Student: How does a nanobody hold a site where greasy methionine and leucine side chains lie beside charged arginines, a lysine and a glutamate? The target is a DUF1311 domain-containing protein from Phyllobacterium salinisoli.

Target: MMRNATVAGLLFLGVMPALAETNNFDCNNALTQAEMDSCASQAYEAADAELNKVYKQVVAAMQAKDKAGPQANGDSGSALEALRQAQRAWISYRDRQCELAGLEARGGTMEPMLVSSCLARLTRSRTKQLKQILLSSER

Starting nanobody: EVQLVESGGGQVETGGSLRLSCQASGSTDDIEFMAWFRQRPGKEREFVATIMIGSGGATYGSSVKGRFTISRDNAKSTVYLQMNSLKPEDTAVYYCYADLWDDVSWGQGTQVTVSS

Tutor: It has to balance burying nonpolar surface with satisfying polar groups. Every structure and outcome here is a computed prediction, with nothing measured in a lab. Numbering runs sequentially along each chain, not by an antibody scheme. Substitutions are always in the binder, and each mutant is made from and compared with the reference, the best design so far.

Student: Would Y97D tighten or loosen the grip?

Tutor: Loosen it greatly, by prediction. In CDR3, Y97 rests against target L114, and with aspartate no reliable pose emerges. A charge probably suits that nonpolar contact poorly.

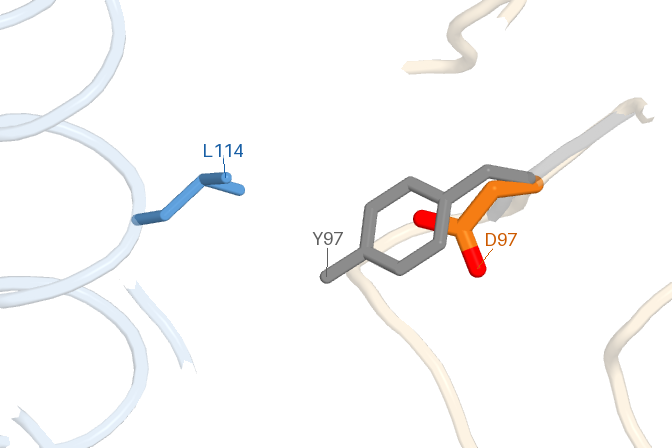
Y97D is overlaid on the earlier pose near target L114, with the old side chain gray, the new one orange and the target blue. The close-ups each come from a single predicted structure, whose polar contacts are dashed; the text counts only contacts that most of the models share.

Student: Is D102Y a good or bad idea for binding?

Tutor: Good: predicted affinity rises, and this becomes the reference. The CDR3 aspartate only grazes target R121, whereas tyrosine lies against target R124 and S125, plausibly because its ring can cover more helix. Binder V104 also gains contact with target R121.

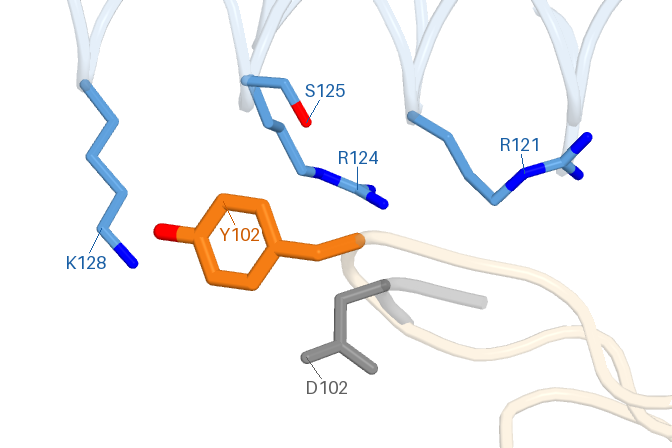
D102Y is shown with target R121, R124, S125 and K128.

Student: Do G57D, T59L and D103E undermine what the reference does well?

Tutor: Yes, modelled binding weakens. In CDR2, D57 meets target M36 and hydrogen-bonds to the target's A30 backbone, but binder S55 loses its own bond there and its contact with target N29. L59 keeps threonine's packing but lacks its hydrogen bond to target Q33, while position 103 stays peripheral. The blame can't be assigned to any one.

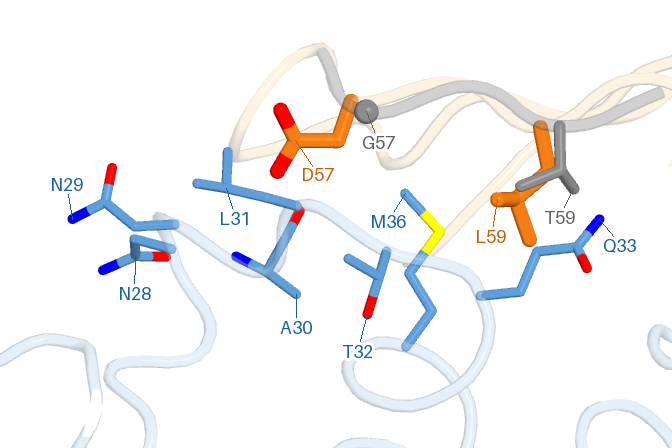
T59L and G57D are shown with target A30, Q33 and M36.

Student: Would T50D, T59I and D99G strengthen or weaken the hold?

Tutor: Weaken it severely, with no dependable pose predicted. In the reference, T50 touches target M110, T59 bonds to target Q33, and D99 hydrogen-bonds to target S117 and forms a salt bridge with target R121. Losing any of these could matter.

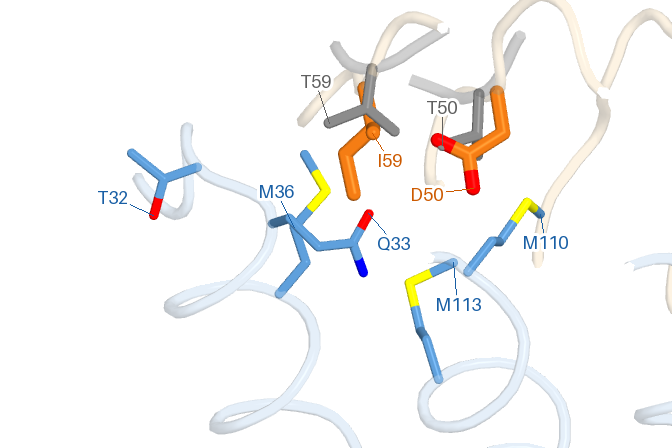
T59I and T50D are shown with target Q33, M36 and M110.

Student: G57R: good move or bad?

Tutor: Bad; predicted binding drops. Arginine reaches target L31, which glycine only skims, but binder S55 again loses target N29 and A30. A side chain here may disturb the loop.

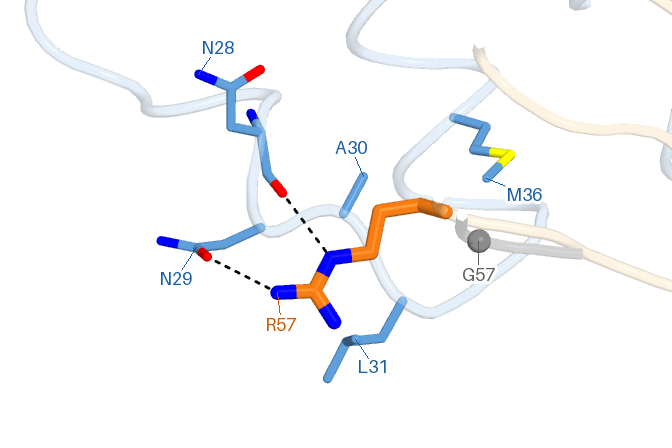
G57R is shown with target N29, A30 and L31.

Student: Does G57F undercut the reference?

Tutor: Yes, heavily, in the prediction. The ring meets target L31, T32 and M36, and binder M52 gains target M113. However, binder F33, T59 and Y97 lose target M110, M36 and L114, respectively. Added bulk seems to shift the wider interface.

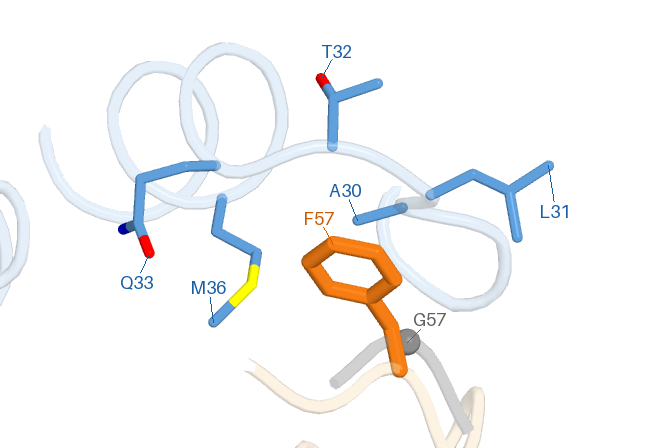
G57F is shown with target L31, T32 and M36.

Student: Would Y102E tighten or loosen the grip?

Tutor: Loosen it, as modelled. Glutamate forms a salt bridge with target K128 but gives up the ring's contacts with target R124 and S125, which appear to be worth more.

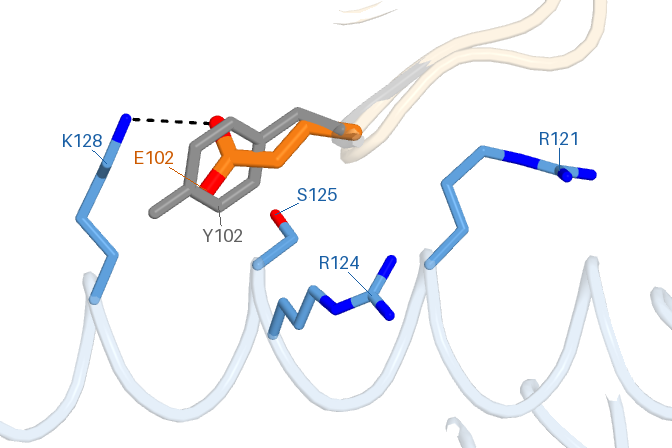
Y102E is shown with target R124, S125 and K128.

Student: Are G54K, W101R and V104I a good or bad idea?

Tutor: Good: computed affinity rises, and all three enter the reference. K54 brushes target N28, where glycine has no stable partner. R101 keeps tryptophan's packing and backbone hydrogen bond with target R124, despite bringing like charges together, and I104 lies against target R121 as valine does. These contacts don't explain the gain.

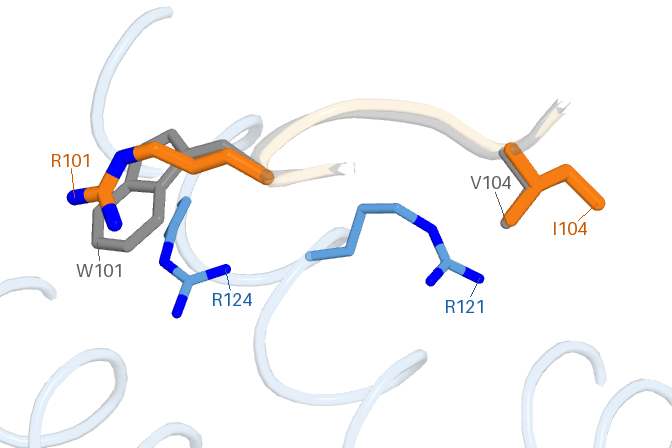
W101R and V104I are shown with target R121 and R124.

Student: Do D29S, L100T and R101E undermine that reference?

Tutor: Yes, expected binding falls. Position 29 in CDR1 still has no stable partner, and position 100 hardly reaches target R121. E101 keeps the contacts with target R124 and removes the like charge, so the cause is unclear.

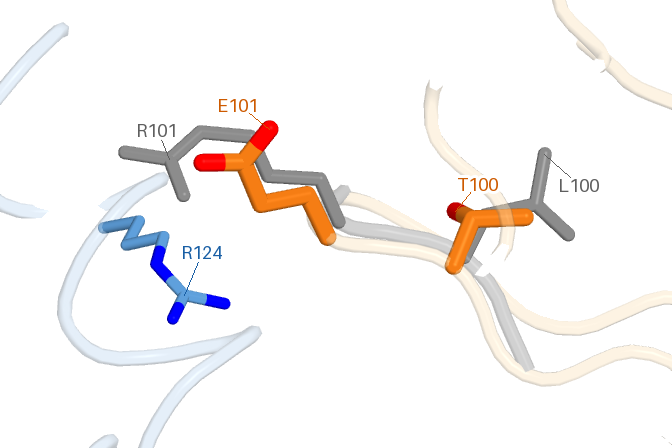
R101E and L100T are shown with target R124.

Student: Would F33S, A58N and Y102E firm up or slacken the hold?

Tutor: Slacken it sharply, by prediction. In CDR1, F33 covers target M110, M113 and L114, and serine holds none of them. Position 58 stays marginal, while E102 keeps target R124 and pairs with target K128. Elsewhere, binder Y97 loses target L114, and binder D99 its bond to target S117. Uncovering the greasy patch is a plausible cause, though F33S isn't tested alone.

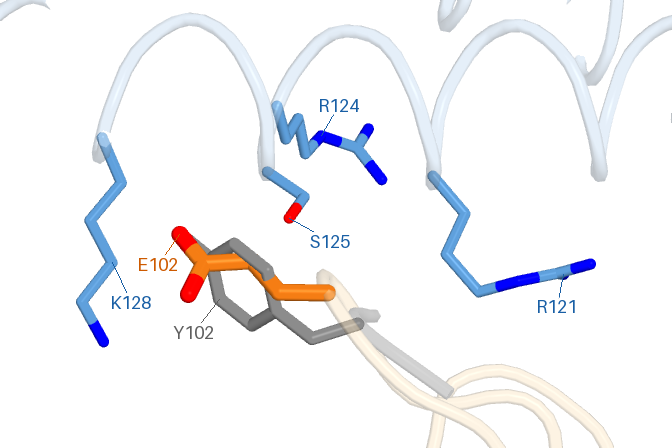
Y102E is shown with target R121, R124 and K128.

Student: Is T59F good or bad for binding?

Tutor: Good; predicted affinity rises, making this the reference. Phenylalanine gives up the hydrogen bond to target Q33, still touches target Q33 and M36, and extends to target M110 and M113. Flexible methionines fit well around aromatic rings, which likely outweighs both the lost bond and binder F47 slipping off target A105.

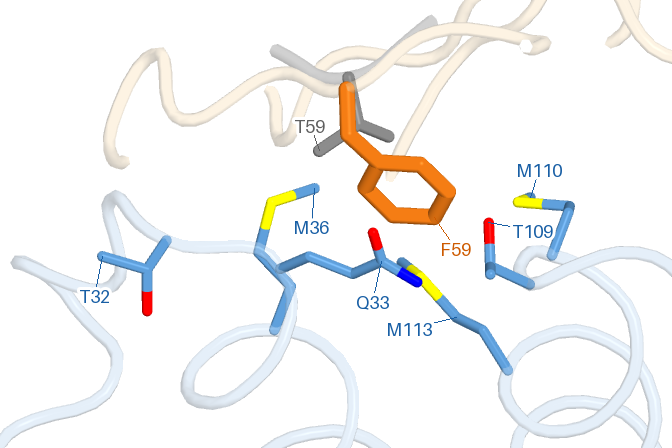
T59F is shown with target Q33, M36, M110 and M113.

Student: Does S55P undermine the reference's strengths?

Tutor: Yes, modelled binding declines. Proline still sits against target N28, N29 and A30 but cannot donate serine's hydrogen bond to the A30 backbone. Binder F59 also loses its methionine contacts, suggesting that S55 helps position CDR2.

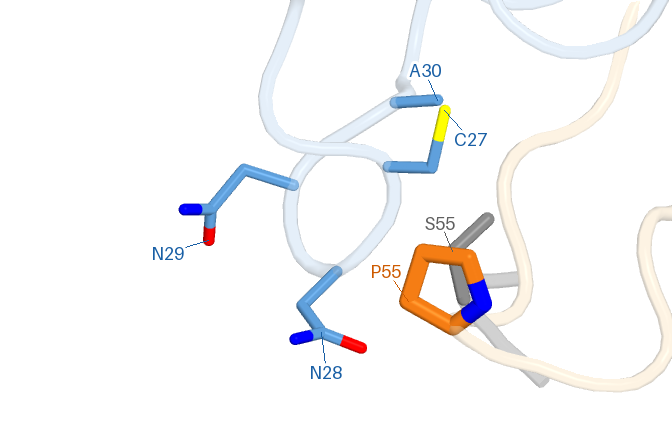
S55P is shown with target N28, N29 and A30.

Student: Would F33V, A58S and D99G tighten or loosen the grip?

Tutor: Loosen it drastically; no trustworthy pose is predicted. A58 is peripheral, but this mutant removes both the ring covering the nonpolar patch and the carboxylate holding target S117 and R121. Their effects can't be separated.

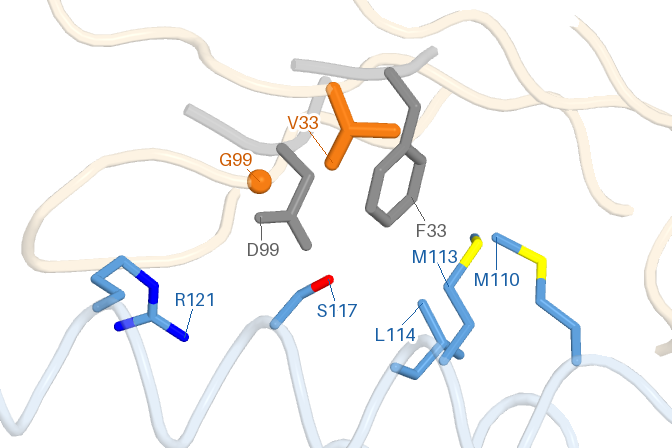
F33V and D99G are shown with target M110, M113, L114, S117 and R121.

Student: D103Y: good idea or bad?

Tutor: Neither, really. Predicted binding holds steady, and the reference keeps D103. Both side chains merely graze target R121, so the ring probably has little to add.

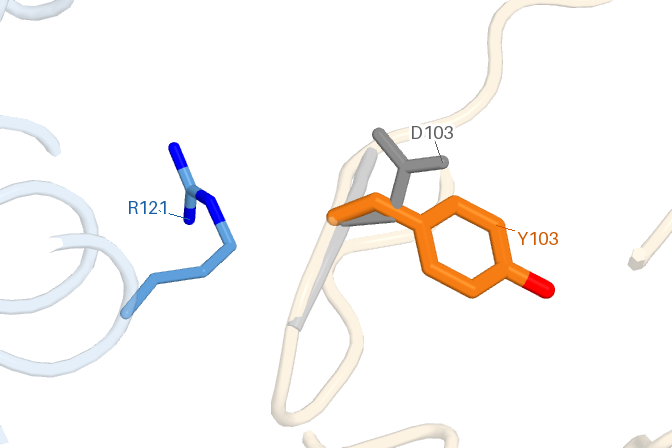
D103Y is shown with target R121.

Student: Does I104D undercut the reference?

Tutor: Yes, computed binding weakens. Aspartate keeps isoleucine's contact with target R121 and adds a salt bridge, and binder Y97 gains a hydrogen bond to that arginine. Perhaps stripping water from the new charge costs more than these bonds repay.

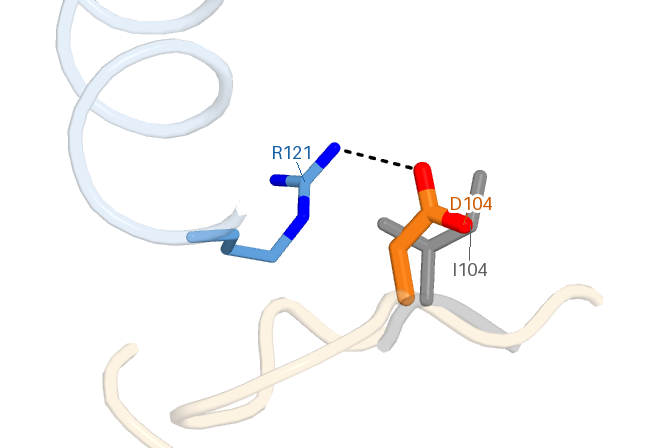
I104D is shown with target R121.

Student: Would Y97F, L100P and Y102P strengthen or weaken the hold?

Tutor: Weaken it greatly, as modelled. F97 retains target L114, P100 settles against target R121, and binder E32 gains a salt bridge with target R124. But P102 loses tyrosine's contacts with target R124, S125 and K128, and binder R101 lets go of target R124. The prolines may reshape CDR3.

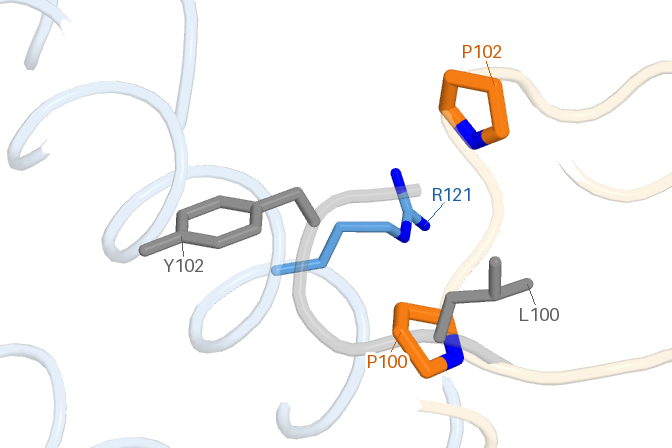
Y102P and L100P are shown near target R121, with the old binder overlaid on the new pose.

Student: Is R101K a good or bad move?

Tutor: Neither; expected binding is about the same, so R101 stays. Lysine keeps the packing and backbone hydrogen bond with target R124, and binder F47 regains target A105. A backbone bond needs no particular side chain, which may explain the tolerance.

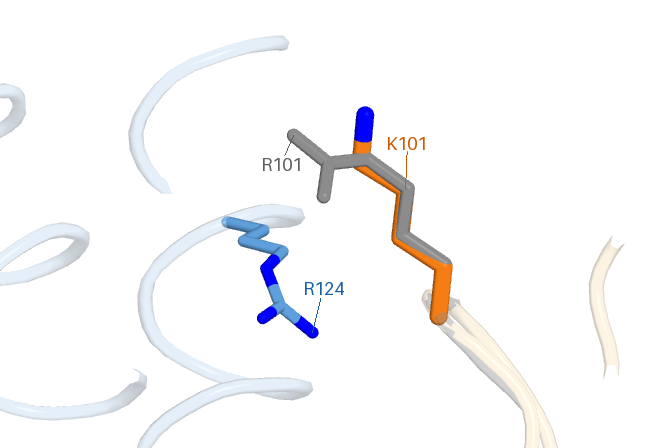
R101K is shown with target R124.

Student: Which design comes out best overall?

Tutor: The one carrying G54K, T59F, W101R, D102Y and V104I. It has a confidently modelled interface and is predicted to bind far better than the start.

Its sequence: EVQLVESGGGQVETGGSLRLSCQASGSTDDIEFMAWFRQRPGKEREFVATIMIKSGGAFYGSSVKGRFTISRDNAKSTVYLQMNSLKPEDTAVYYCYADLRYDISWGQGTQVTVSS

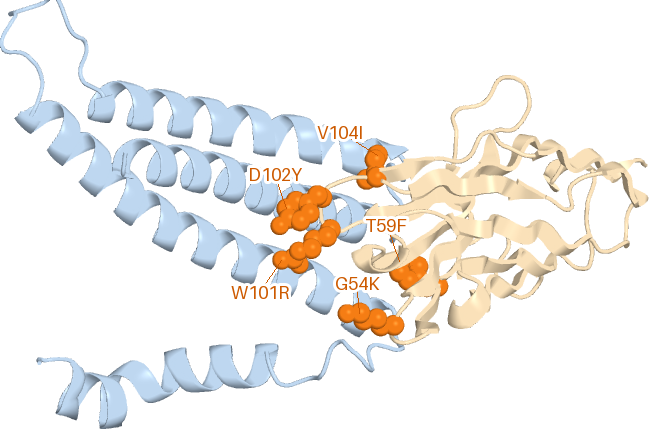
The whole final complex shows the target in pale blue and the binder in pale orange, with side chains that differ from the start as orange spheres.

Student: So what does this target want from a binder?

Tutor: The predictions favor aromatic cover for target M36, M110, M113 and L114, supplied by binder F33, F59 and Y97, with F47, T50 and M52 alongside. Along the target's basic helix, from R121 to K128, they favor a ring at binder 102, a nonpolar side chain at 104 and a backbone bond from 101.

The favored design also keeps polar anchors: binder S55 on the target's A30 backbone, and binder D99 on target S117 and R121. Binder framework residues E44 and R45 form salt bridges with target R106 and E104, respectively, though neither is varied.

The predictions argue against replacing binder G57, putting charge against the greasy patch, or adding prolines to the contacting loops. They also disfavor acids at binder 102 and 104, where even a new salt bridge comes with weaker modelled binding.